The starting design is a nanobody (VHH) of 115 residues, modelled against a MerR family transcriptional regulator from Streptococcus.

Target sequence: MDKYTLQKHISLRIRYLRKQKKMTQWELNKKANLGINYIYNIENKNLNIKLETLEKIIIALEVAEAEFFNFLNQEADSEITKTFEQISELPISKRRKLLDAINLILETLEQ

Starting nanobody: QVQLQESGGGLVQAGGSLRLSCAASGSSVSDLDATWYRQAPGKQREWVATMSVEGKIHYASSVEGRFTLSRDNAKNTVYLQMNSLKPEDTAVYYCNLEALFEDYWGQGTQVTVSS

The two are predicted to dock like this:
């Protein structure tokens, strides 16, 4: 059961993506042209964020809005969804080979 | 379980130096961004300096040039070297290690700079 507010989920998503991009809170704060300690307050104090400010953060993170919000449609399987996205970005030949290998493994697990 | 223990605080005269230590257990300091914060009585917690896992270091303008952040992976410890201390630096200093979904905090160590 999800026990976090939308604001908390957004703050966690900002932190996740920021760290995936190897940015400090200071660097993101600077890149998004925000006041001092703004990213710290979002991530640690659950600061209420205007949509305009969130847009600046998403742009600074260099992700599409759809990618930023994909956590809303991904519950306990976020690792699986992330892996699926990586697979879908492969050239078709490599993707086919990988999917074939995965399907073989799944068949073995059903035995 | 990650635990942090700060040490090295104390009373020092203006112009003096102190080195704060943040010893970690339960996780490697090389895997987590490390940050020092400070809080003077009646004031909000103030960011002081951050070292990223990649080795990038940033300082608050009020301490840049006087404080130096470093890491000793063999001792699993983060250091804050504080030189040219001023009465304005008087505060409780907190070490923070930043994991993906949560922060780890120490108990704080008191630094008092007399004029």
């Amino acid at each position: 059961m999800d026990k976090y507010t939308l604001q908390k989920h957004i703050s966690l998503r900002i932190r996740y993506l920021r760290k995936q991009k190897k940015m400090t809170q200071w660097e993101l704060n600077k890149k998004a042209n925000l006041g001092i300690n703004y990213i710290y307050n979002i991530e640690n104090k659950n600061l209420n964020i205007k949509l305009e400010t969130l847009e600046k953060i998403i742009i600074a993170l260099e992700v599409a809005e759809a990618e930023f919000f994909n956590f809303l449609n991904q519950e306990a399987d976020s690792e699986i969804t992330k892996t699926f996205e990586q697979i879908s970005e492969l050239p078709i030949s490599k993707r086919r080979k990988l999917l074939d290998a995965i399907n073989l493994i799944l068949e073995t697990l059903e035995q | 379980q990650v635990q942090l223990q700060e040490s090295g605080g104390g009373l020092v005269q203006a112009g003096g130096s102190l080195r704060l230590s943040c010893a970690a257990s339960g996780s490697s300091v090389s895997d987590l961004d490390a940050t020092w914060y400070r809080q003077a009585p009646g004031k909000q917690r103030e960011w002081v300096a951050t070292m990223s896992v990649e080795g990038k270091i940033h300082y608050a303008s009020s301490v840049e040039g006087r404080f130096t952040l470093s890491r000793d992976n063999a001792k699993n410890t983060v250091y804050l070297q504080m030189n040219s201390l001023k009465p304005e630096d008087t505060a409780v200093y907190y070490c923070n290690l930043e994991a993906l979904f949560e922060d780890y905090w120490g108990q704080g160590t008191q630094v008092t700079v007399s004029s």

All structures and outcomes here come from computational prediction, and none has been measured experimentally. Residues are numbered sequentially along each chain, not by an antibody scheme.

The nanobody sits on a largely helical patch rich in charged side chains. In CDR3, E98 forms salt bridges with target R15, R18 and K19, while D103 pairs with target R15 and hydrogen bonds to target N44. Between them, the backbone of A99 bonds to target R15, and L100 rests on target Y16 and K19. D33 of CDR1 also pairs with target K19.

CDR2 covers target K22, T24, W26 and E27 through binder T50, E54, K56 and H58. From the framework, W47 lies against target W26, and Y37 against target Y40. This design is the initial running best, and each variant is made from the running best and compared with it.

The substitution L100->Y in CDR3 leaves the modelled interaction about as strong as before. Tyrosine lies on target Y16 and K19 just as leucine does, and binder Y37 picks up a hydrogen bond to target Q25. The ring finds no new partner, which may be why it brings no advantage. Leucine stays.

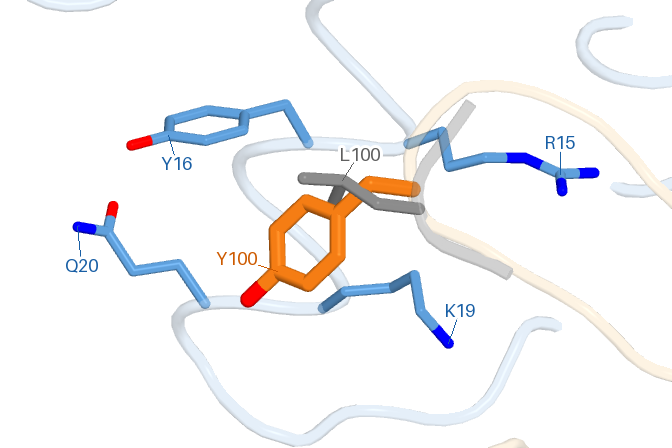
L100->Y is shown with the old side chain in gray, the new one in orange, and target R15, Y16, K19 and Q20 in blue. These views use one predicted model apiece and draw its polar contacts as dashes; the description keeps to bonds found in a majority of the models.

D103->Y, further along CDR3, comes out behind in the prediction. Aspartate offers a salt bridge to target R15 and a hydrogen bond to target N44, whereas the tyrosine variant cannot be placed reliably. Trading a compact acid for a bulky neutral ring beside an arginine is a plausible cause, and the starting design remains the running best.

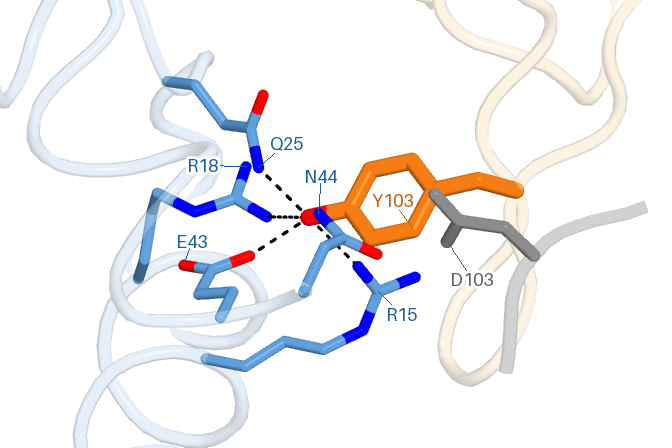
D103->Y is shown with target R15, R18, Q25, E43 and N44.

With L100->Y/E102->Q/D103->P, the modelled interaction gets weaker. No dependable pose emerges, so the new contacts are unknown. Tyrosine at 100 is neutral on its own and binder E102 only grazes target R15, so suspicion falls on the proline, which removes the D103 carboxylate and constrains the loop backbone. The variant does not isolate that substitution, however, and all three are dropped.

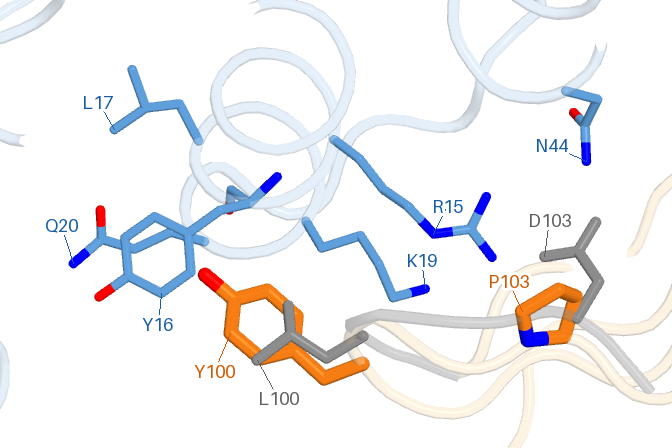
L100->Y and D103->P are laid onto the earlier design's pose, near target R15, Y16, K19 and N44.

K56->R/E98->D/E102->K comes out ahead in the prediction. In CDR2, arginine keeps the lysine's salt bridge with target E27 and its hydrogen bond to the backbone of target K22. The shorter acid at 98 still pairs with target R15 and R18, exchanges its salt bridge to target K19 for a backbone hydrogen bond, and now touches target Q25. Lysine at 102 only brushes target R15 and N44.

Elsewhere, binder H58 and D103 gain hydrogen bonds to target E27 and Q25 respectively, and binder D33 meets target T24. Binder Y37 and L100 lose their packing on target Y40 and Y16. The polar network may fit better overall, though no single substitution can take the credit. All three enter the running best.

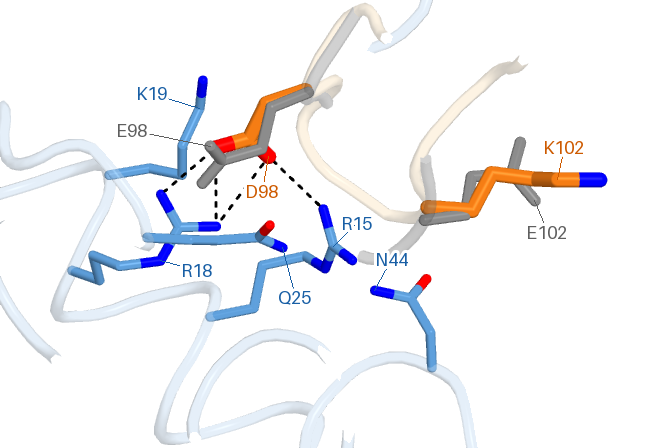
E98->D and E102->K are shown with target R15, R18, K19, Q25 and N44, with the old binder laid onto the new pose.

L100->T makes no appreciable difference to the prediction. In the running best, leucine now only skims target R15 and K19, and the smaller, polar threonine settles against target S88 instead. There seems to be little leucine packing left to lose, and the substitution is not kept.

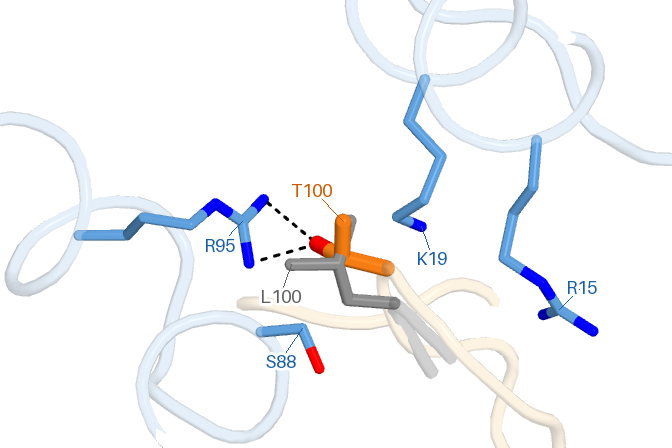
L100->T is shown with target R15, K19, S88 and R95.

Next door in CDR3, F101->R also comes out level. Phenylalanine lies against target E85, while arginine makes only glancing contact with target R15. A positive side chain could in principle pair with that glutamate, but no such bridge appears. The ring's packing looks dispensable, although the running best retains it.

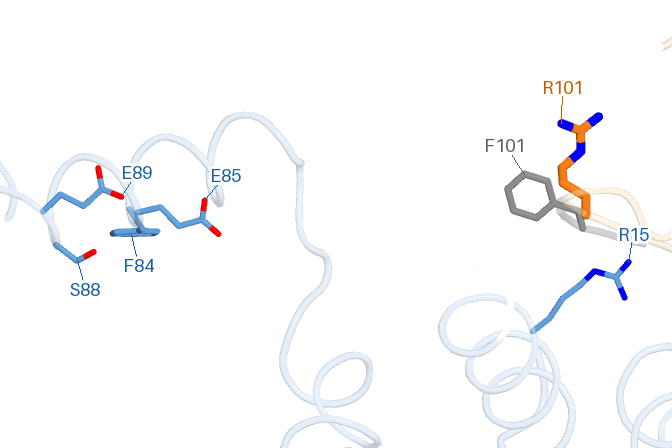
F101->R is shown with target R15, F84, E85, S88 and E89.

The modelled interaction gets much weaker with D33->V in CDR1. The aspartate rests on target T24 in the running best and pairs with target K19 in the starting design, while the valine variant has no trustworthy pose. A branched hydrocarbon probably suits this polar, positively charged neighbourhood poorly, so D33 stays.

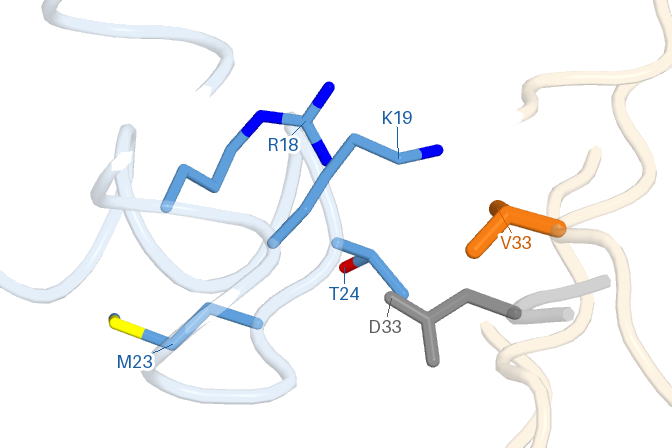
D33->V is shown with target R18, K19, M23 and T24.

L100->W makes the modelled interaction stronger. Where leucine hardly reaches the target, tryptophan lies across target Y16, K19 and Q20, and binder Y37 regains its contact with target Y40. A broad indole can cover both an aromatic neighbour and the aliphatic stems of polar side chains. Since threonine brings no gain, nor does tyrosine in the starting background, the benefit probably depends on tryptophan's reach more than on aromatic character alone. W100 is carried forward.

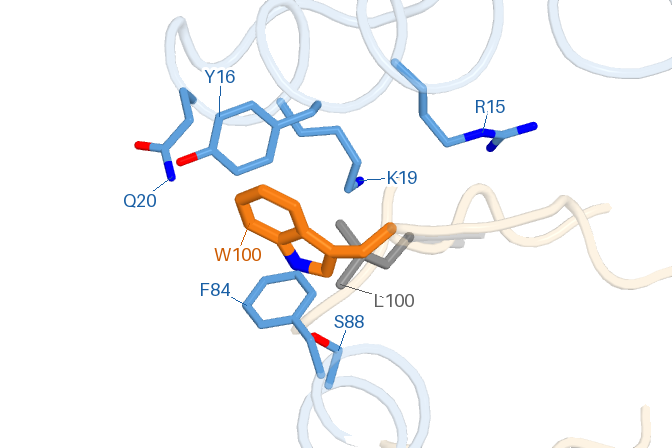
L100->W is shown with target R15, Y16, K19, Q20, F84 and S88.

T50->L in CDR2 falls far behind in the prediction. Both side chains sit against target T24, and the visible loss is elsewhere, in a salt bridge between binder D33 and target R18. The larger leucine may crowd a close-fitting spot and shift its neighbours, but the contacts do not fully explain so large a drop. Threonine is retained.

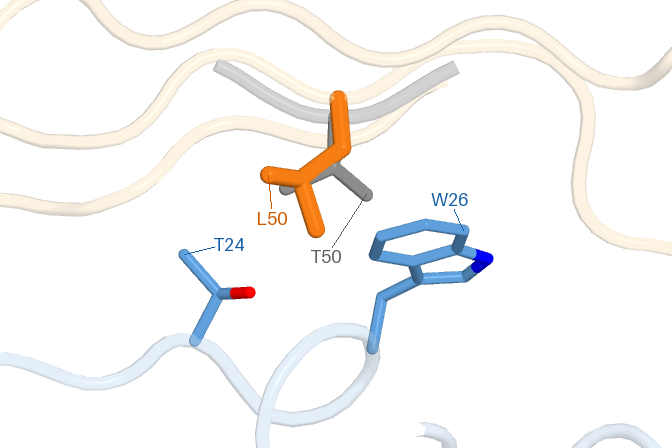
T50->L is shown with target T24 and W26.

With A99->D in CDR3, the design comes out ahead in the prediction. Position 99 makes the same backbone hydrogen bond to target R15 as before, and the changes occur around it. Binder D33 and D98 both gain salt bridges with target K19, and binder K102 gains a backbone hydrogen bond to target R15, although binder Y37 loses its packing on target Y40. The added acid may complement this basic patch at a distance or favor a useful loop shape. D99 joins the running best.

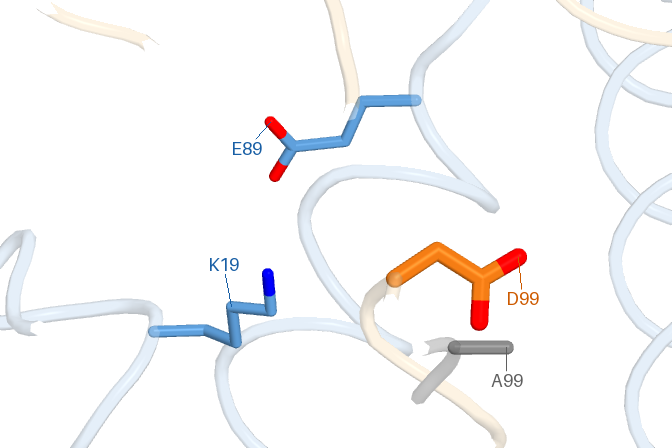
A99->D is shown with target K19 and E89.

At the same position, D99->G weakens the modelled interaction. Glycine preserves the backbone bond to target R15, but binder D33 loses its bridges to target R18 and K19, and binder K102 loses its bond to target R15. New contacts from binder D31 to target I92 and from binder W100 to target S88 evidently do not compensate. Alanine, aspartate and glycine all make the same direct bond, which suggests that charge or loop flexibility is what separates them. Aspartate stays.

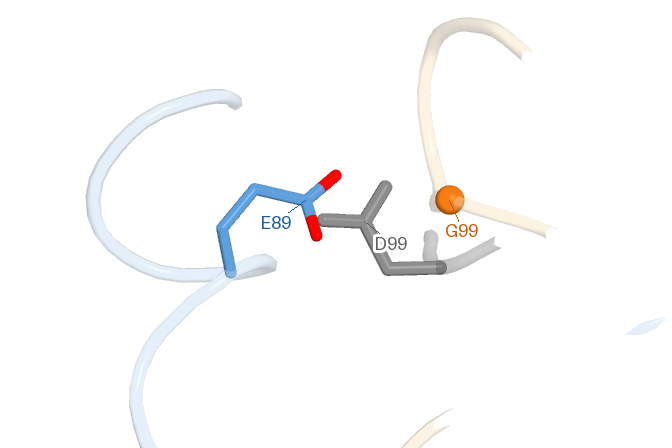
D99->G is shown with target E89, with the old binder laid onto the new pose.

E54->D/D99->G/K102->E ends up behind the running best in the prediction. The shorter acid at 54 nearly loses touch with target K22. Glycine keeps its backbone bond to target R15, while position 102 gives up its own. Binder D33 and D98 both lose their bridges to target K19, and framework W105 loses a hydrogen bond to target Y40. Because D99->G is unfavorable alone, the part played by the other two is unclear, and none is kept.

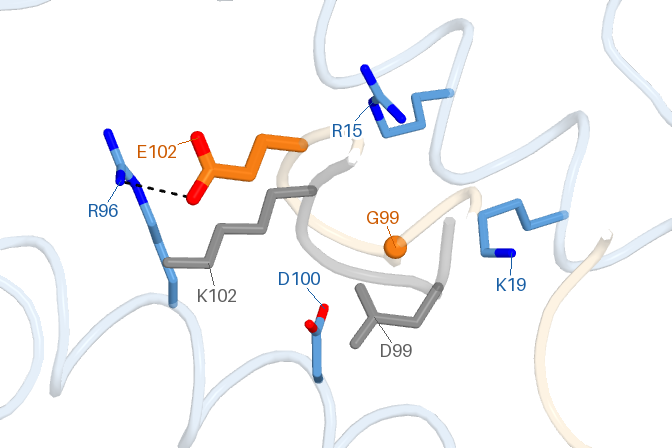
D99->G and K102->E are shown with target R15, K19, R96 and D100, with the old binder laid onto the new pose.

The prediction is essentially unchanged by S52->N/F101->H/K102->R. In CDR2, serine scarcely meets target T24, whereas asparagine hydrogen bonds to the backbone of target K22. That target lysine also gains packing from binder V53 and a salt bridge from binder E54. Histidine at 101 is as peripheral as phenylalanine, and arginine at 102 preserves the backbone bond to target R15. The contacts look richer and do not explain the tie, a reminder that added bonds need not strengthen a modelled interaction. The running best stands.

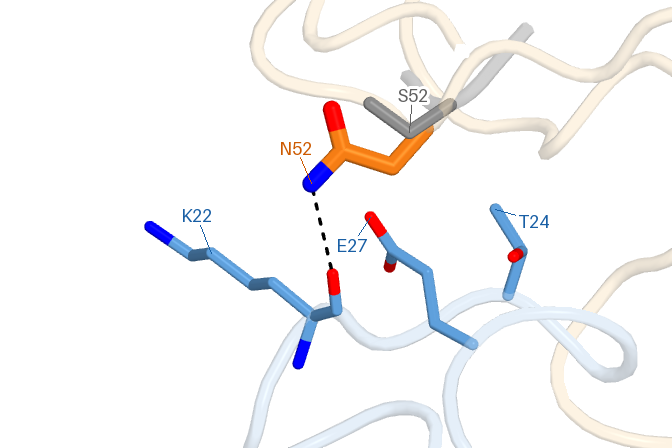
S52->N is shown with target K22, T24 and E27.

E54->G/R56->S/D99->G makes the modelled interaction far weaker. In the running best, E54 leans on target K22, R56 links the backbone of target K22 with target E27, and D99 bonds to target R15 through its backbone. The variant cannot be positioned with confidence. Trimming these CDR2 side chains probably compounds the cost of glycine at 99, though their separate shares are unknown. The variant is set aside.

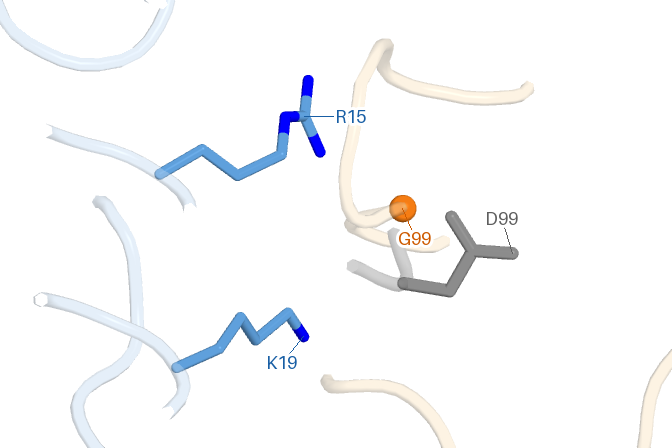
D99->G is laid onto the earlier design's pose, beside target R15 and K19.

D98->Y comes out far behind in the prediction. The aspartate bridges target R15, R18 and K19 together, and with tyrosine there is no reliable pose. Removing the acid would relieve its closeness to the like-charged target E43, but that apparently counts for much less than pairing with the basic cluster. Both glutamate and aspartate engage that cluster, which points to negative charge as the requirement. D98 remains.

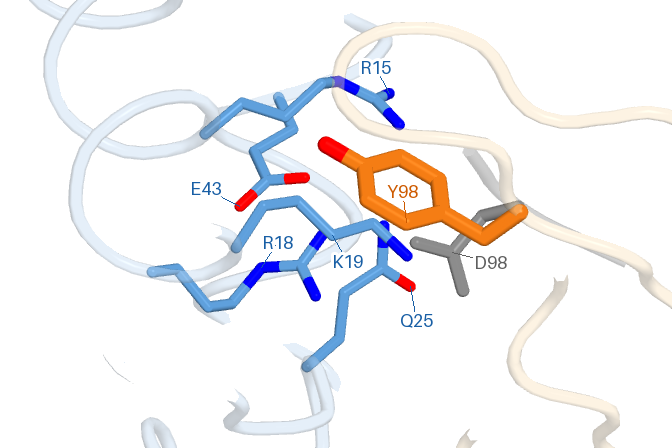
D98->Y is laid onto the earlier design's pose, among target R15, R18, K19, Q25 and E43.

K102->A neither gains nor loses noticeably in the prediction. Alanine makes the same backbone hydrogen bond to target R15 as lysine, so the long, charged side chain seems to contribute little. The running best keeps its lysine.

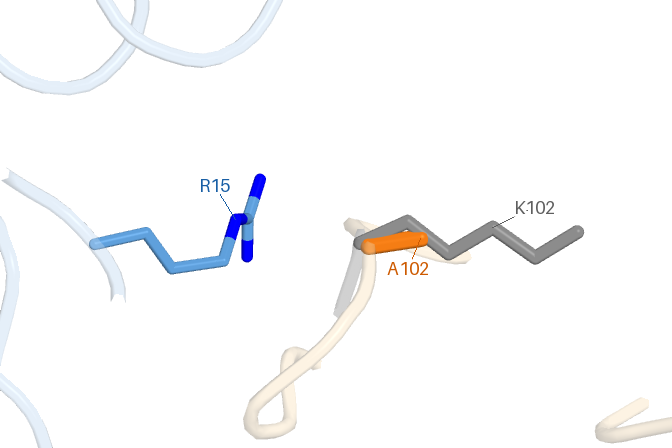
K102->A is shown with target R15.

The best design overall carries K56->R/E98->D/A99->D/L100->W/E102->K. It comes out far ahead of the starting nanobody in the prediction, with an interface modelled at moderate confidence.

Final nanobody: QVQLQESGGGLVQAGGSLRLSCAASGSSVSDLDATWYRQAPGKQREWVATMSVEGRIHYASSVEGRFTLSRDNAKNTVYLQMNSLKPEDTAVYYCNLDDWFKDYWGQGTQVTVSS

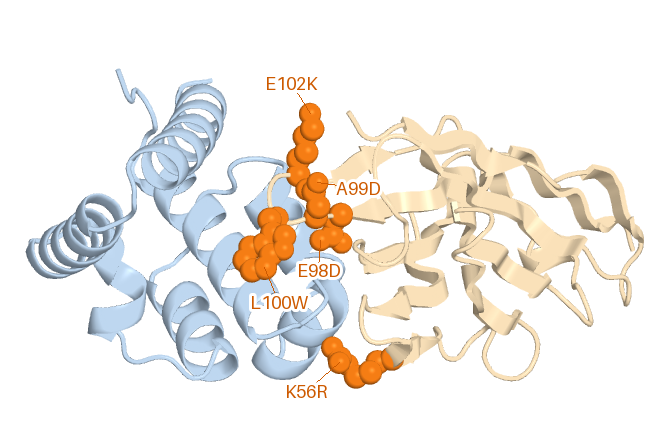
The whole final complex is shown with the target in pale blue, the binder in pale orange, and the side chains that differ from the start as orange spheres.

Against this target, the predictions favor a binder that presents acids to the basic cluster of target R15, R18 and K19. Binder D33, D98 and D103 make the direct salt bridges, and aspartate at 99 appears to support the network indirectly. Beside them, the preferred residue at 100 is tryptophan, broad enough to span target Y16, K19 and Q20.

In CDR2, the favored arrangement has a small threonine at 50 against target T24 and W26, and a long basic side chain at 56 reaching target K22 and E27. Binder E54 rests on target K22, though it is never varied alone. Binder W47 and H58 on target W26, and W105 on target Y40, complete the surface but are untested. Binder positions 101 and 102 tolerate quite different side chains and show little to gain.

The predictions disfavor replacing the acids at 33, 98 or 103 with hydrophobic or aromatic residues, enlarging position 50 to leucine, and placing glycine at 99, especially when the side chains at 54 and 56 are cut back as well.